User: The target, an OmpR/PhoB-type domain-containing protein from Gammaproteobacteria, poses a mixed chemical problem. Its greasy patch (F16, L21, M23, L35, F82) is bordered by charged R24, E38 and K85 and polar Q26 and Q34. A binder must bury the grease without stranding charge. The sequences, numbered sequentially along each chain:
Target: MASFNVSILFETPPEFQLLTLLMRYQGQLLTQPQLLKELWGPTHQEDTHYLRILVGKLRSKLGDNAIQPRYIATEPGVGLRFLAKQKNH
Starting antibody Fv, heavy and light chains: VH: QVQLVQSGAEVKKPGSSVKVSCKASGGSIGNDYISWVRQAPGQGLEWMGWIVPAFGLVNYAQKFQGRVIITADESSNTAYMELNSLKSEDTAVYYCAKLLDLPPPDGSLSLVYALDIWGQGTMVTVSS VL: DIVLTQTPLSLPVSLGDQASISCRSSQSLVDSNGNTYLHWYLQKPGQSPKLLIYKASNRASGVPDRFSGSGSGTDFTLKISRVEAEDLGVYFCSQDIYYLRYTFGAGTKLELK

Predicted structure:
Amino acid sequence: MASFNVSILFETPPEFQLLTLLMRYQGQLLTQPQLLKELWGPTHQEDTHYLRILVGKLRSKLGDNAIQPRYIATEPGVGLRFLAKQKNH
Amino acid sequence: QVQLVQSGAEVKKPGSSVKVSCKASGGSIGNDYISWVRQAPGQGLEWMGWIVPAFGLVNYAQKFQGRVIITADESSNTAYMELNSLKSEDTAVYYCAKLLDLPPPDGSLSLVYALDIWGQGTMVTVSS
Amino acid sequence: DIVLTQTPLSLPVSLGDQASISCRSSQSLVDSNGNTYLHWYLQKPGQSPKLLIYKASNRASGVPDRFSGSGSGTDFTLKISRVEAEDLGVYFCSQDIYYLRYTFGAGTKLELK
């Protein structure tokens, strides 16, 4: 099993925080306004482009795929869901 | 409720290694942070590192970088902390701990990292 | 590393007294969104730490309402309105604001006079 050091992997606190929110609410749909509010505050609930950029960075670092995701599924126009872990193999 | 049960006390010689286990019951540790915190006799708490078992994602305190290895085995729901090149100063009780469980979302999300569930502790004594 | 300084280090009390414990941080523990990453624990002799207060002011499950937490930024306080025998032990503050890299105060021993 490969281990990652978080200080090398994540560039910013919001990137780390997004992963934490998704994992801890696994299986639940977290809406774009919910995520934006928690990550950047209540005045940023409509800034969906920040979230898109952040999700892209996170997927890249996790080796995830937006089309066939292993970890982060997008519900278009709505939000994100952290997928239940499936058995490797 | 999740419970964390640790392996038994160990007596070690300087220069050796110790590997402490932390087995969870009542819930999976896969998508959670499992932290290791130690306490030397009569002293305070010192964080050593954490793991997210699902990714093998680790973060180590700078003091222990290069000496500590934190791992997990999801099939046994168990986390491990290995401390190498032991010194007398490493004599301590070693705890594993898990974050406070969050309720389902209710229109608002929360980032709470407080350590709520603690193992019973494992005494590691390093003496010649 | 973020340093937490607790005062006092020892707090002798009589049962029924009020008690007040301070935790001062070398850096702000409040992020740009107003979230606070300061928590309080009680450790009784021979036991693991027990979470009392999270996010400065929220009581953990089963914690009596005689415990209250307050503060913001760098200065935080834990108060016990009426000390009972079960409250004796060592109190620690902790922070985890960046990447869950925990640090702890040195502890405050609450003990009988």
How does the antibody meet that surface, and how are edits judged?

Advisor: Heavy-chain Y33, W50, F55, L109 and L111 cover much of the grease, with light-chain Y99 and L100 on F16. Heavy-chain D32 forms a salt bridge with target R24. Nothing here is measured in a laboratory: the structures are modelled, and each effect is called from how a structure prediction model scores the interface. Every trial edits the baseline, the best design so far.

User: Trial 1 pairs heavy-chain F55Y, in CDR-H2, with heavy-chain Y113E, in CDR-H3. What happens?

Advisor: Predicted binding is reduced, so the baseline stays. F55 packs on target L19, M23, L62, Y71 and F82; Y55 keeps only Y71 and F82, adding packing and an H-bond to Q26. Y113 packs on target T20, whereas E113 hardly reaches it. Swapping an aromatic ring for a charge probably hurts, but the pair leaves the blame unassigned.

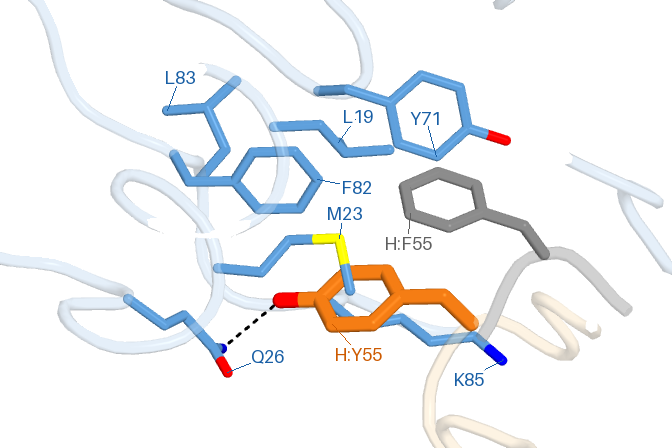
Heavy-chain F55Y near target M23, Q26, Y71 and F82, with the old side chain gray, the new one orange and target residues blue. Here and below, any dashes link polar atoms that lie close in one sampled model; the text counts only contacts that most of the models share.

User: Trial 2 tests heavy-chain F55Q with heavy-chain L111Y in CDR-H3. Does a polar residue work at 55?

Advisor: The pair is predicted to be strongly damaging and is dropped. Q55 gains H-bonds to target Q26 and the L83 backbone, but of F55's greasy contacts only F82 remains. Y111 keeps L21 and E38 while losing Q17 and T20. The likely problem is that polar contacts don't repay the lost hydrophobic packing, though either edit could contribute.

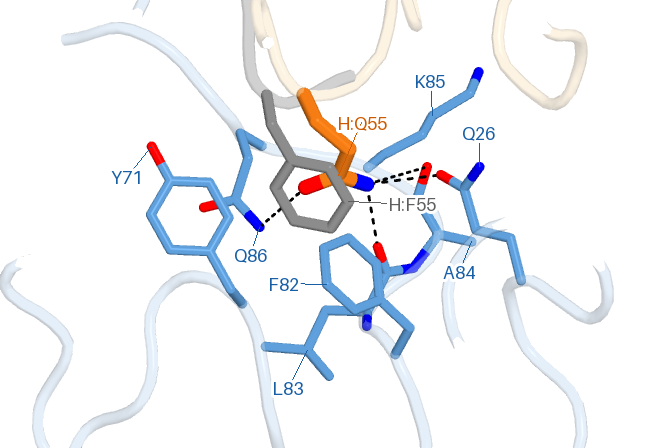
Heavy-chain F55Q beside target Q26, F82 and L83, with the old binder laid onto the new pose.

User: Trial 3 changes two CDR-H3 leucines: heavy-chain L99Y and heavy-chain L111S. What follows?

Advisor: This is a far poorer predicted binder, and the baseline stands. L99 packs on target R24, and L111 on Q17, T20, L21 and E38. The model can't place the edited antibody with confidence, so there are no new contacts to compare. Small, polar serine is a poor substitute for leucine's greasy bulk, which may be part of the cause.

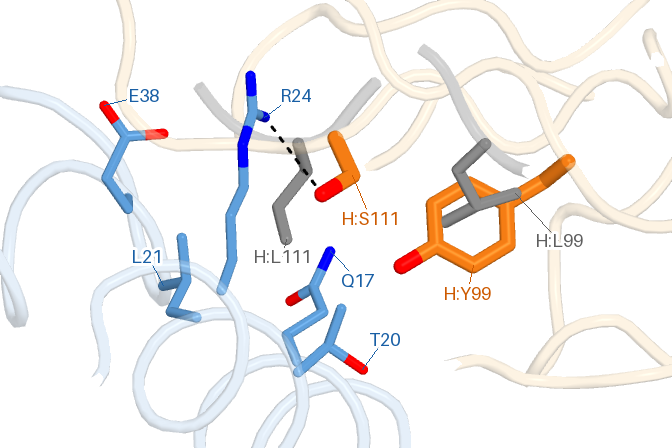
Heavy-chain L99Y and L111S near target Q17, T20, L21, R24 and E38.

User: Trial 4 trims CDR-H3 with heavy-chain L102G and heavy-chain S110A. Is that costly?

Advisor: The trims are predicted to be tolerated, but without a gain they aren't kept. L102 makes only marginal contact with target R24 and Y25, and G102 still grazes R24. Residue 110 bonds to Y25 through its own backbone, and alanine preserves that bond. The serine side chain therefore seems dispensable here.

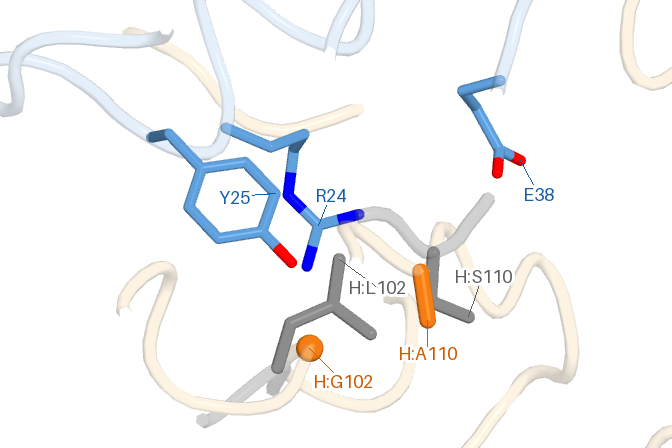
Heavy-chain L102G and S110A near target R24, Y25 and E38.

User: In trial 5, heavy-chain V52L enlarges a CDR-H2 side chain and heavy-chain G107Y adds a ring to CDR-H3. Does the bulk help?

Advisor: Predicted binding is essentially unchanged, so neither edit is adopted. L52 packs on target M23 just as V52 does, one greasy side chain replacing another. Y107, like G107, makes only slight contact with Q34, so its added ring finds little to hold.

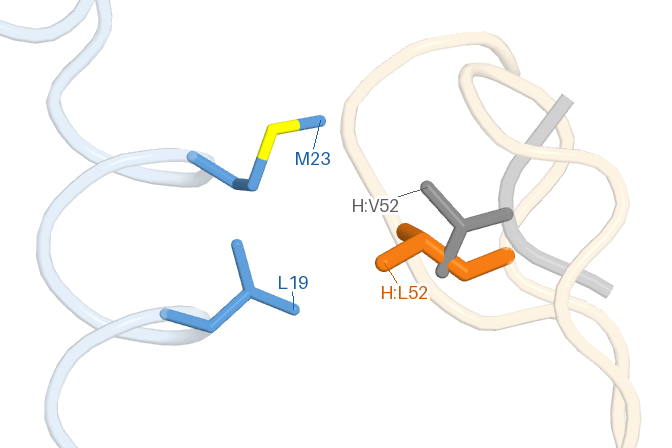
Heavy-chain V52L facing target L19 and M23.

User: Trial 6 joins heavy-chain L57Y in CDR-H2 to light-chain L100M in CDR-L3. What does the model say?

Advisor: The pair is predicted to be advantageous, and both edits enter the baseline. L57 packs on target F4, V6 and F10; Y57 packs on I8 instead. M100 keeps the contact with F16, as expected of another hydrophobic side chain. Some contacts elsewhere disappear, so the contact list doesn't clearly explain the gain or show which edit brings it.

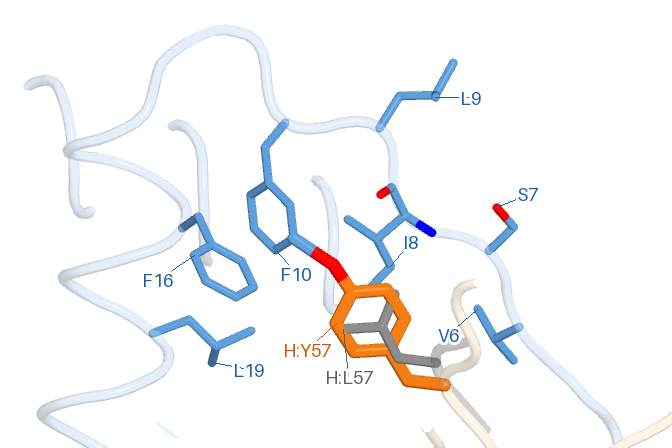
Heavy-chain L57Y near target V6, I8, F10 and F16.

User: Trial 7 puts heavy-chain D32N in CDR-H1 and heavy-chain L109N in CDR-H3. How does the new baseline cope?

Advisor: Badly: predicted binding is greatly reduced, and both edits are rejected. D32 has a salt bridge with target R24, while N32 has no lasting contact. L109 packs on L21, Y25, L30, Q34, L35 and E38; N109 only brushes four of them. Losing a charge pair and a greasy anchor together plausibly explains the drop, without ranking the two.

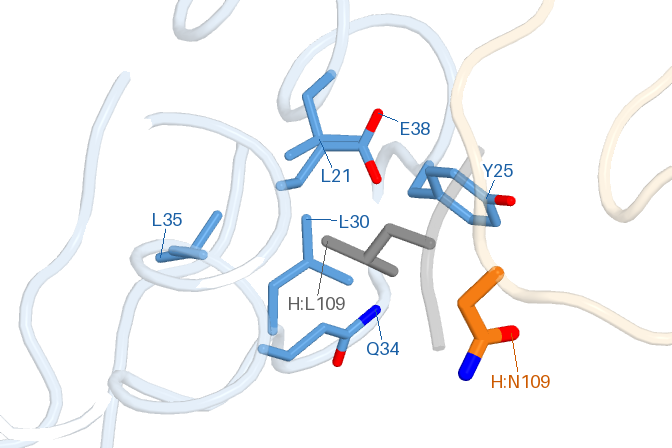
Heavy-chain L109N near target L21, Y25, L30, Q34, L35 and E38.

User: Trial 8 takes a hydroxyl off CDR-H1 with heavy-chain Y33F and returns CDR-H2 to its starting residue with heavy-chain Y57L. What changes?

Advisor: Little: this variant is predicted to bind about as well as the baseline, which stays. F33 loses the H-bond to target T20 but still packs on F16, T20 and M23. L57 returns to F4 and V6, giving up I8. The aromatic ring at 33 may matter more than its hydroxyl. The D32 salt bridge with R24 also vanishes here, so that bond alone doesn't settle the outcome.

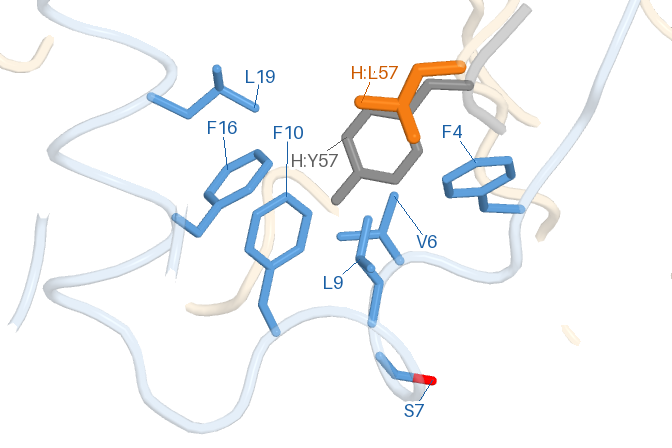
Heavy-chain Y57L near target F4, V6, F10 and F16.

User: Trial 9 makes two CDR-H3 edits, heavy-chain D101A and heavy-chain Y113V. Are they safe?

Advisor: No, they are predicted to be severely damaging, and the baseline is kept. D101 only skims target R24, while Y113 packs on F16. The edited complex has no reliable modelled position, so its contacts can't be read. Valine lacks tyrosine's aromatic ring, a possible cost at 113, but the pair isn't separated.

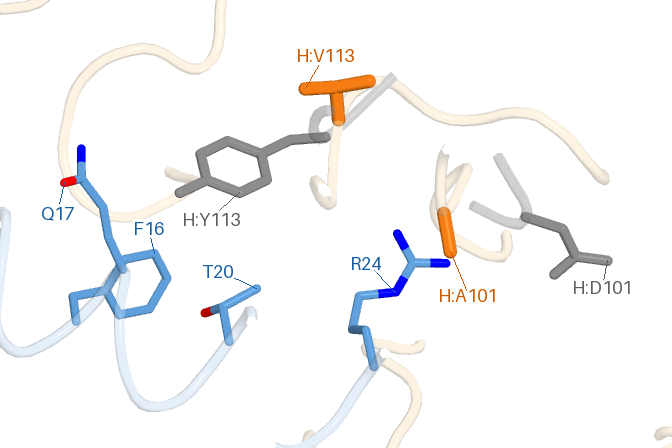
Heavy-chain D101A and Y113V near target F16, Q17, T20 and R24, laid onto the earlier design's pose.

User: Trial 10 introduces charge twice: heavy-chain Y33E in CDR-H1 and light-chain Y99R in CDR-L3. Can this site take it?

Advisor: It is a far poorer predicted binder, and neither edit is kept. E33 loses nearly all of Y33's contact with target F16, T20 and M23. Light-chain Y99 packs on F10, T12, P13 and F16; R99 moves to T20 and sits near R24. Two positive charges close together should repel, and the antibody shifts in its modelled position.

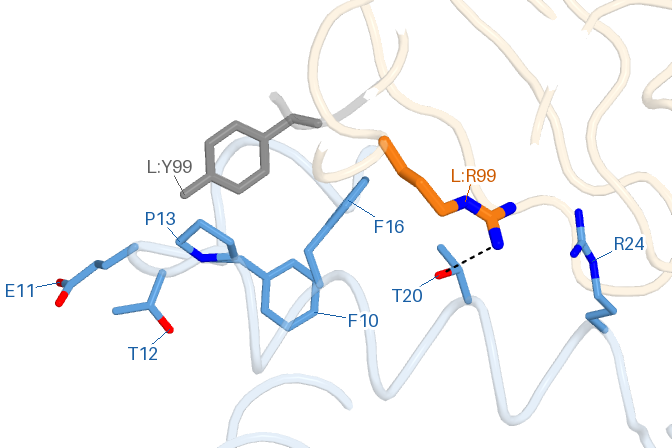
Light-chain Y99R near target F10, T12, P13, F16, T20 and R24.

User: Trial 11 shortens two side chains, with heavy-chain D32G in CDR-H1 and heavy-chain L109A in CDR-H3. What is the effect?

Advisor: Predicted binding falls sharply, leaving the baseline in place. Glycine can't supply D32's charge for target R24, and alanine is much smaller than the leucine packed among L21, L30 and L35. Those losses may explain the fall, though the new pose is too uncertain to show contacts.

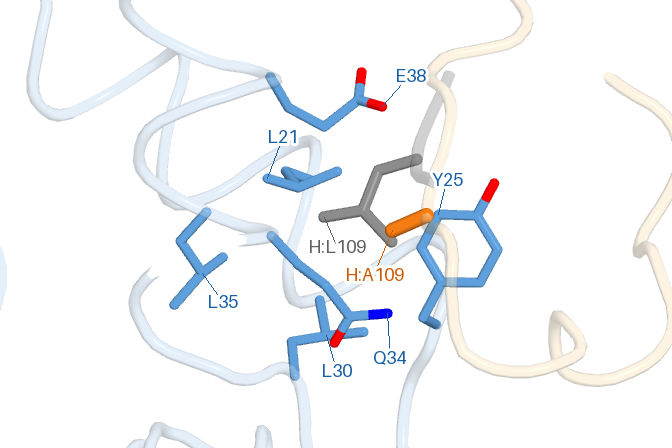
Heavy-chain L109A near target L21, Y25, L30, Q34, L35 and E38.

User: Trial 12 alters CDR-H3 with heavy-chain L100G and heavy-chain P104M. Does the loop suffer?

Advisor: The pair is predicted to be tolerated, without improving on the baseline. Residue 100 bonds to target R24 through its backbone, and G100 still does. P104 has only faint contact with Y25 and Q28, and M104 has none that lasts. Neither original side chain appears to carry much of the interface.

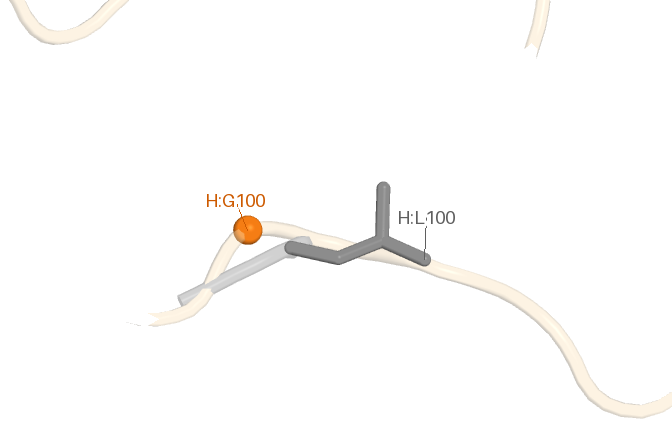
Heavy-chain L100G, with no target residue close enough to draw.

User: Trial 13 swaps two tyrosines for smaller residues: heavy-chain Y33T and light-chain Y99V. Is less bulk acceptable?

Advisor: This pair is predicted to be highly damaging, so both tyrosines remain. T33 has no stable contact with the target, where Y33 packs on F16, T20 and M23. V99 packs on F16 and Q17 but leaves F10, T12 and P13. Losing two aromatic rings probably uncovers too much greasy surface.

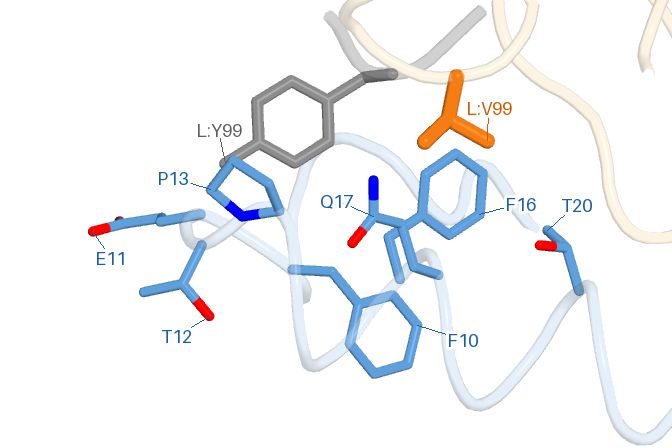
Light-chain Y99V near target F10, T12, P13, F16 and Q17.

User: Trial 14 removes a ring from CDR-H2 with heavy-chain W50T and adds one to CDR-H3 with heavy-chain D101Y. Do they balance?

Advisor: They don't: predicted binding is much reduced, and the baseline holds. Y101 gains packing on target R24, but T50 loses W50's packing on F16, and the whole antibody shifts. A small polar residue is likely a weak replacement for tryptophan against phenylalanine, though Y101 may also play a part.

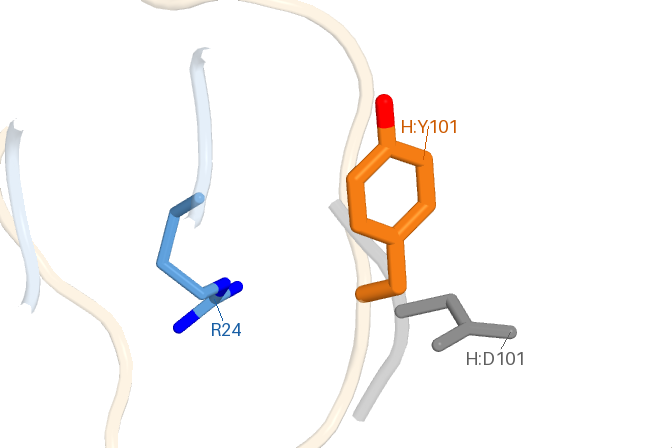
Heavy-chain D101Y beside target R24, with the old binder laid onto the new pose.

User: Trial 15 uses heavy-chain N31D in CDR-H1 and light-chain Y99W in CDR-L3. Is a larger ring welcome?

Advisor: Not in this pair, a poorer predicted binder that is set aside. D31 loses N31's H-bond to target Q26 and most contact with M23. W99 packs on V6, T12 and F16 but gives up F10 and P13. Aromatic character alone may not replace tyrosine's fit, but N31D clouds that reading.

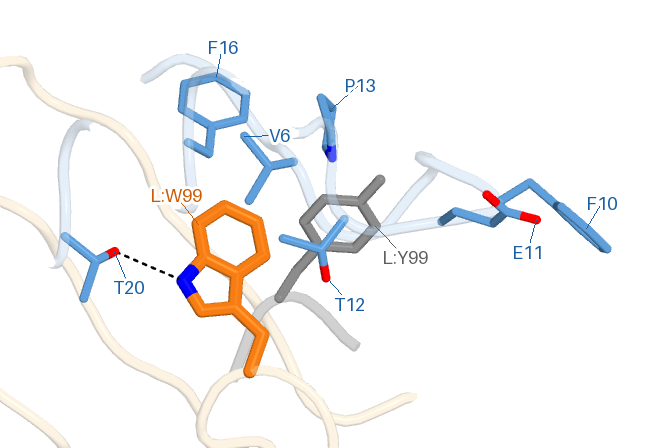
Light-chain Y99W near target V6, F10, T12, P13 and F16.

User: Trial 16 combines heavy-chain P105G in CDR-H3 with light-chain Y99K in CDR-L3. What does the model predict?

Advisor: A very damaging result, so the baseline is unchanged. G105 loses P105's packing on target Y25 and Q28. K99 packs on Q17 and makes a backbone H-bond to T12, but no longer covers F10, P13 or F16. A charged lysine is probably a poor match for that greasy patch, and the antibody again shifts.

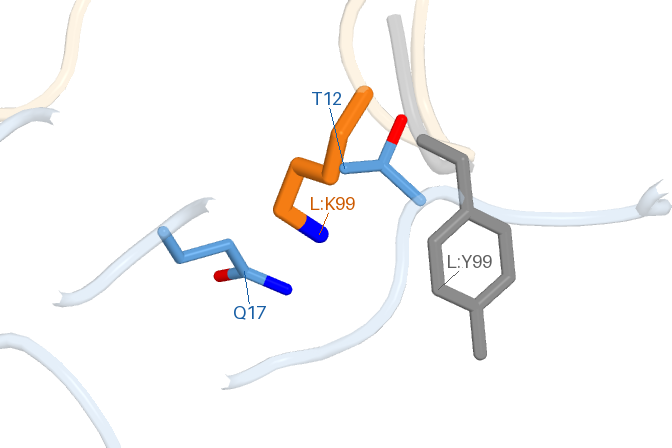
Light-chain Y99K near target T12 and Q17, with the old binder laid onto the new pose.

User: Trial 17 revisits CDR-H2 with heavy-chain F55Y, now beside heavy-chain S110P in CDR-H3. Does the new setting matter?

Advisor: This is a better predicted binder, and both edits join the baseline. Y55 keeps target M23, Y71 and F82, loses L62 and gains packing on K85. P110 gives up the backbone H-bond to Y25, while neighbouring P105 gains one to Q34. Tyrosine's ring probably preserves much of the packing. F55Y also appears in trial 1's weaker pair, so its effect depends on context or partner.

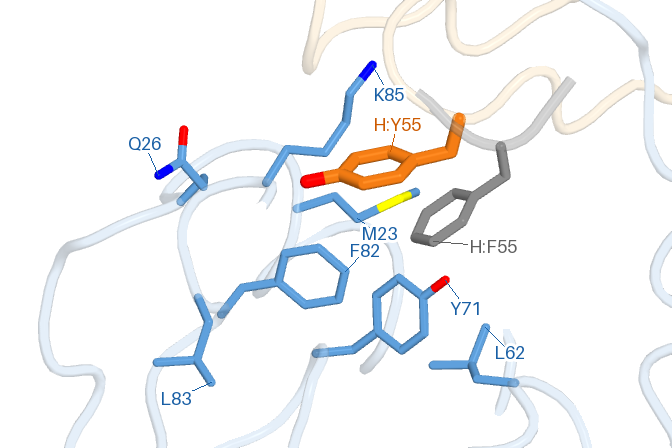
Heavy-chain F55Y near target M23, L62, Y71, F82 and K85.

User: Trial 18 adds heavy-chain L102Y and heavy-chain G107D, both in CDR-H3. Do they build on that?

Advisor: They are predicted to be damaging, and neither is carried forward. Y102 still packs on target R24 and Y25. D107 loses G107's backbone H-bond to Q34, and L109 loses its packing on L21. The contacts show these losses but not which edit causes them.

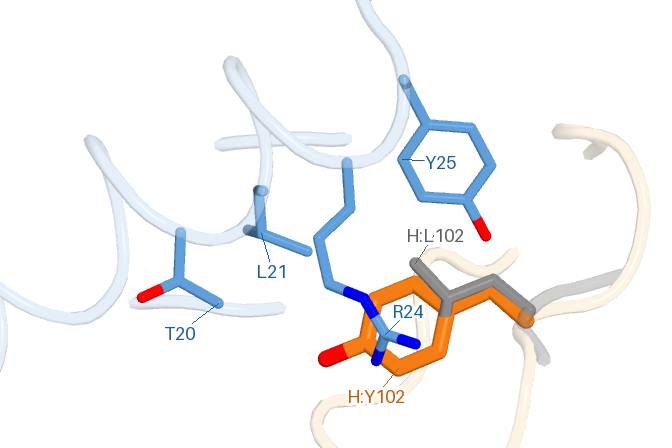
Heavy-chain L102Y near target L21, R24 and Y25.

User: Which design stands at the end?

Advisor: The baseline from trial 17, carrying heavy-chain L57Y, F55Y and S110P with light-chain L100M. It is a far better predicted binder than the start; real binding remains unknown.
Final antibody Fv, heavy and light chains: VH: QVQLVQSGAEVKKPGSSVKVSCKASGGSIGNDYISWVRQAPGQGLEWMGWIVPAYGYVNYAQKFQGRVIITADESSNTAYMELNSLKSEDTAVYYCAKLLDLPPPDGSLPLVYALDIWGQGTMVTVSS VL: DIVLTQTPLSLPVSLGDQASISCRSSQSLVDSNGNTYLHWYLQKPGQSPKLLIYKASNRASGVPDRFSGSGSGTDFTLKISRVEAEDLGVYFCSQDIYYMRYTFGAGTKLELK

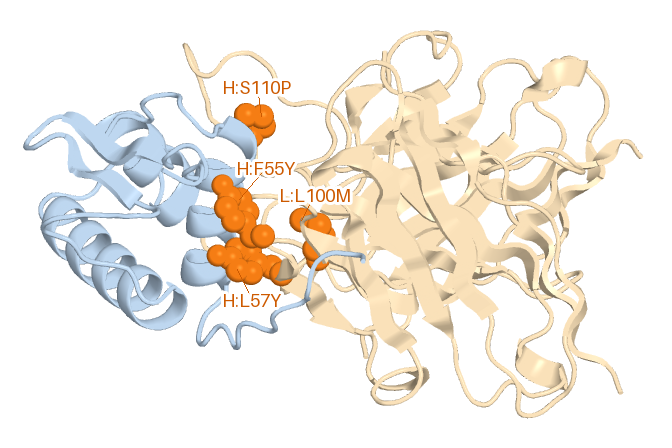
The whole final complex, with the target pale blue, the binder pale orange and the side chains that differ from the start as orange spheres.

User: So what does this target want from a binder?

Advisor: The predictions favor aromatic rings over the greasy patch. At heavy-chain 33, phenylalanine is tolerated, while glutamate and threonine appear only in strongly damaging pairs. Heavy-chain W50 and Y113 also look worth keeping, and 55 seems to suit tyrosine or phenylalanine better than glutamine. Light-chain Y99 is best left alone: arginine, valine, tryptophan and lysine all sit in weaker pairs.

Leucine is favored at heavy-chain 109 and 111, where every replacement tried belongs to a strongly damaging pair. Light-chain 100 accepts methionine against target F16. Heavy-chain 57 accepts tyrosine or leucine. An acid at heavy-chain 32 suits target R24, although its separate value isn't proven.

Heavy-chain 52, 100, 102, 104 and 110 offer more freedom, but not for every residue. What to avoid is polar or charged side chains in the greasy patch, added positive charge near R24, and the loss of large side chains that cover it. Since the edits come in pairs, these remain leanings, not rules.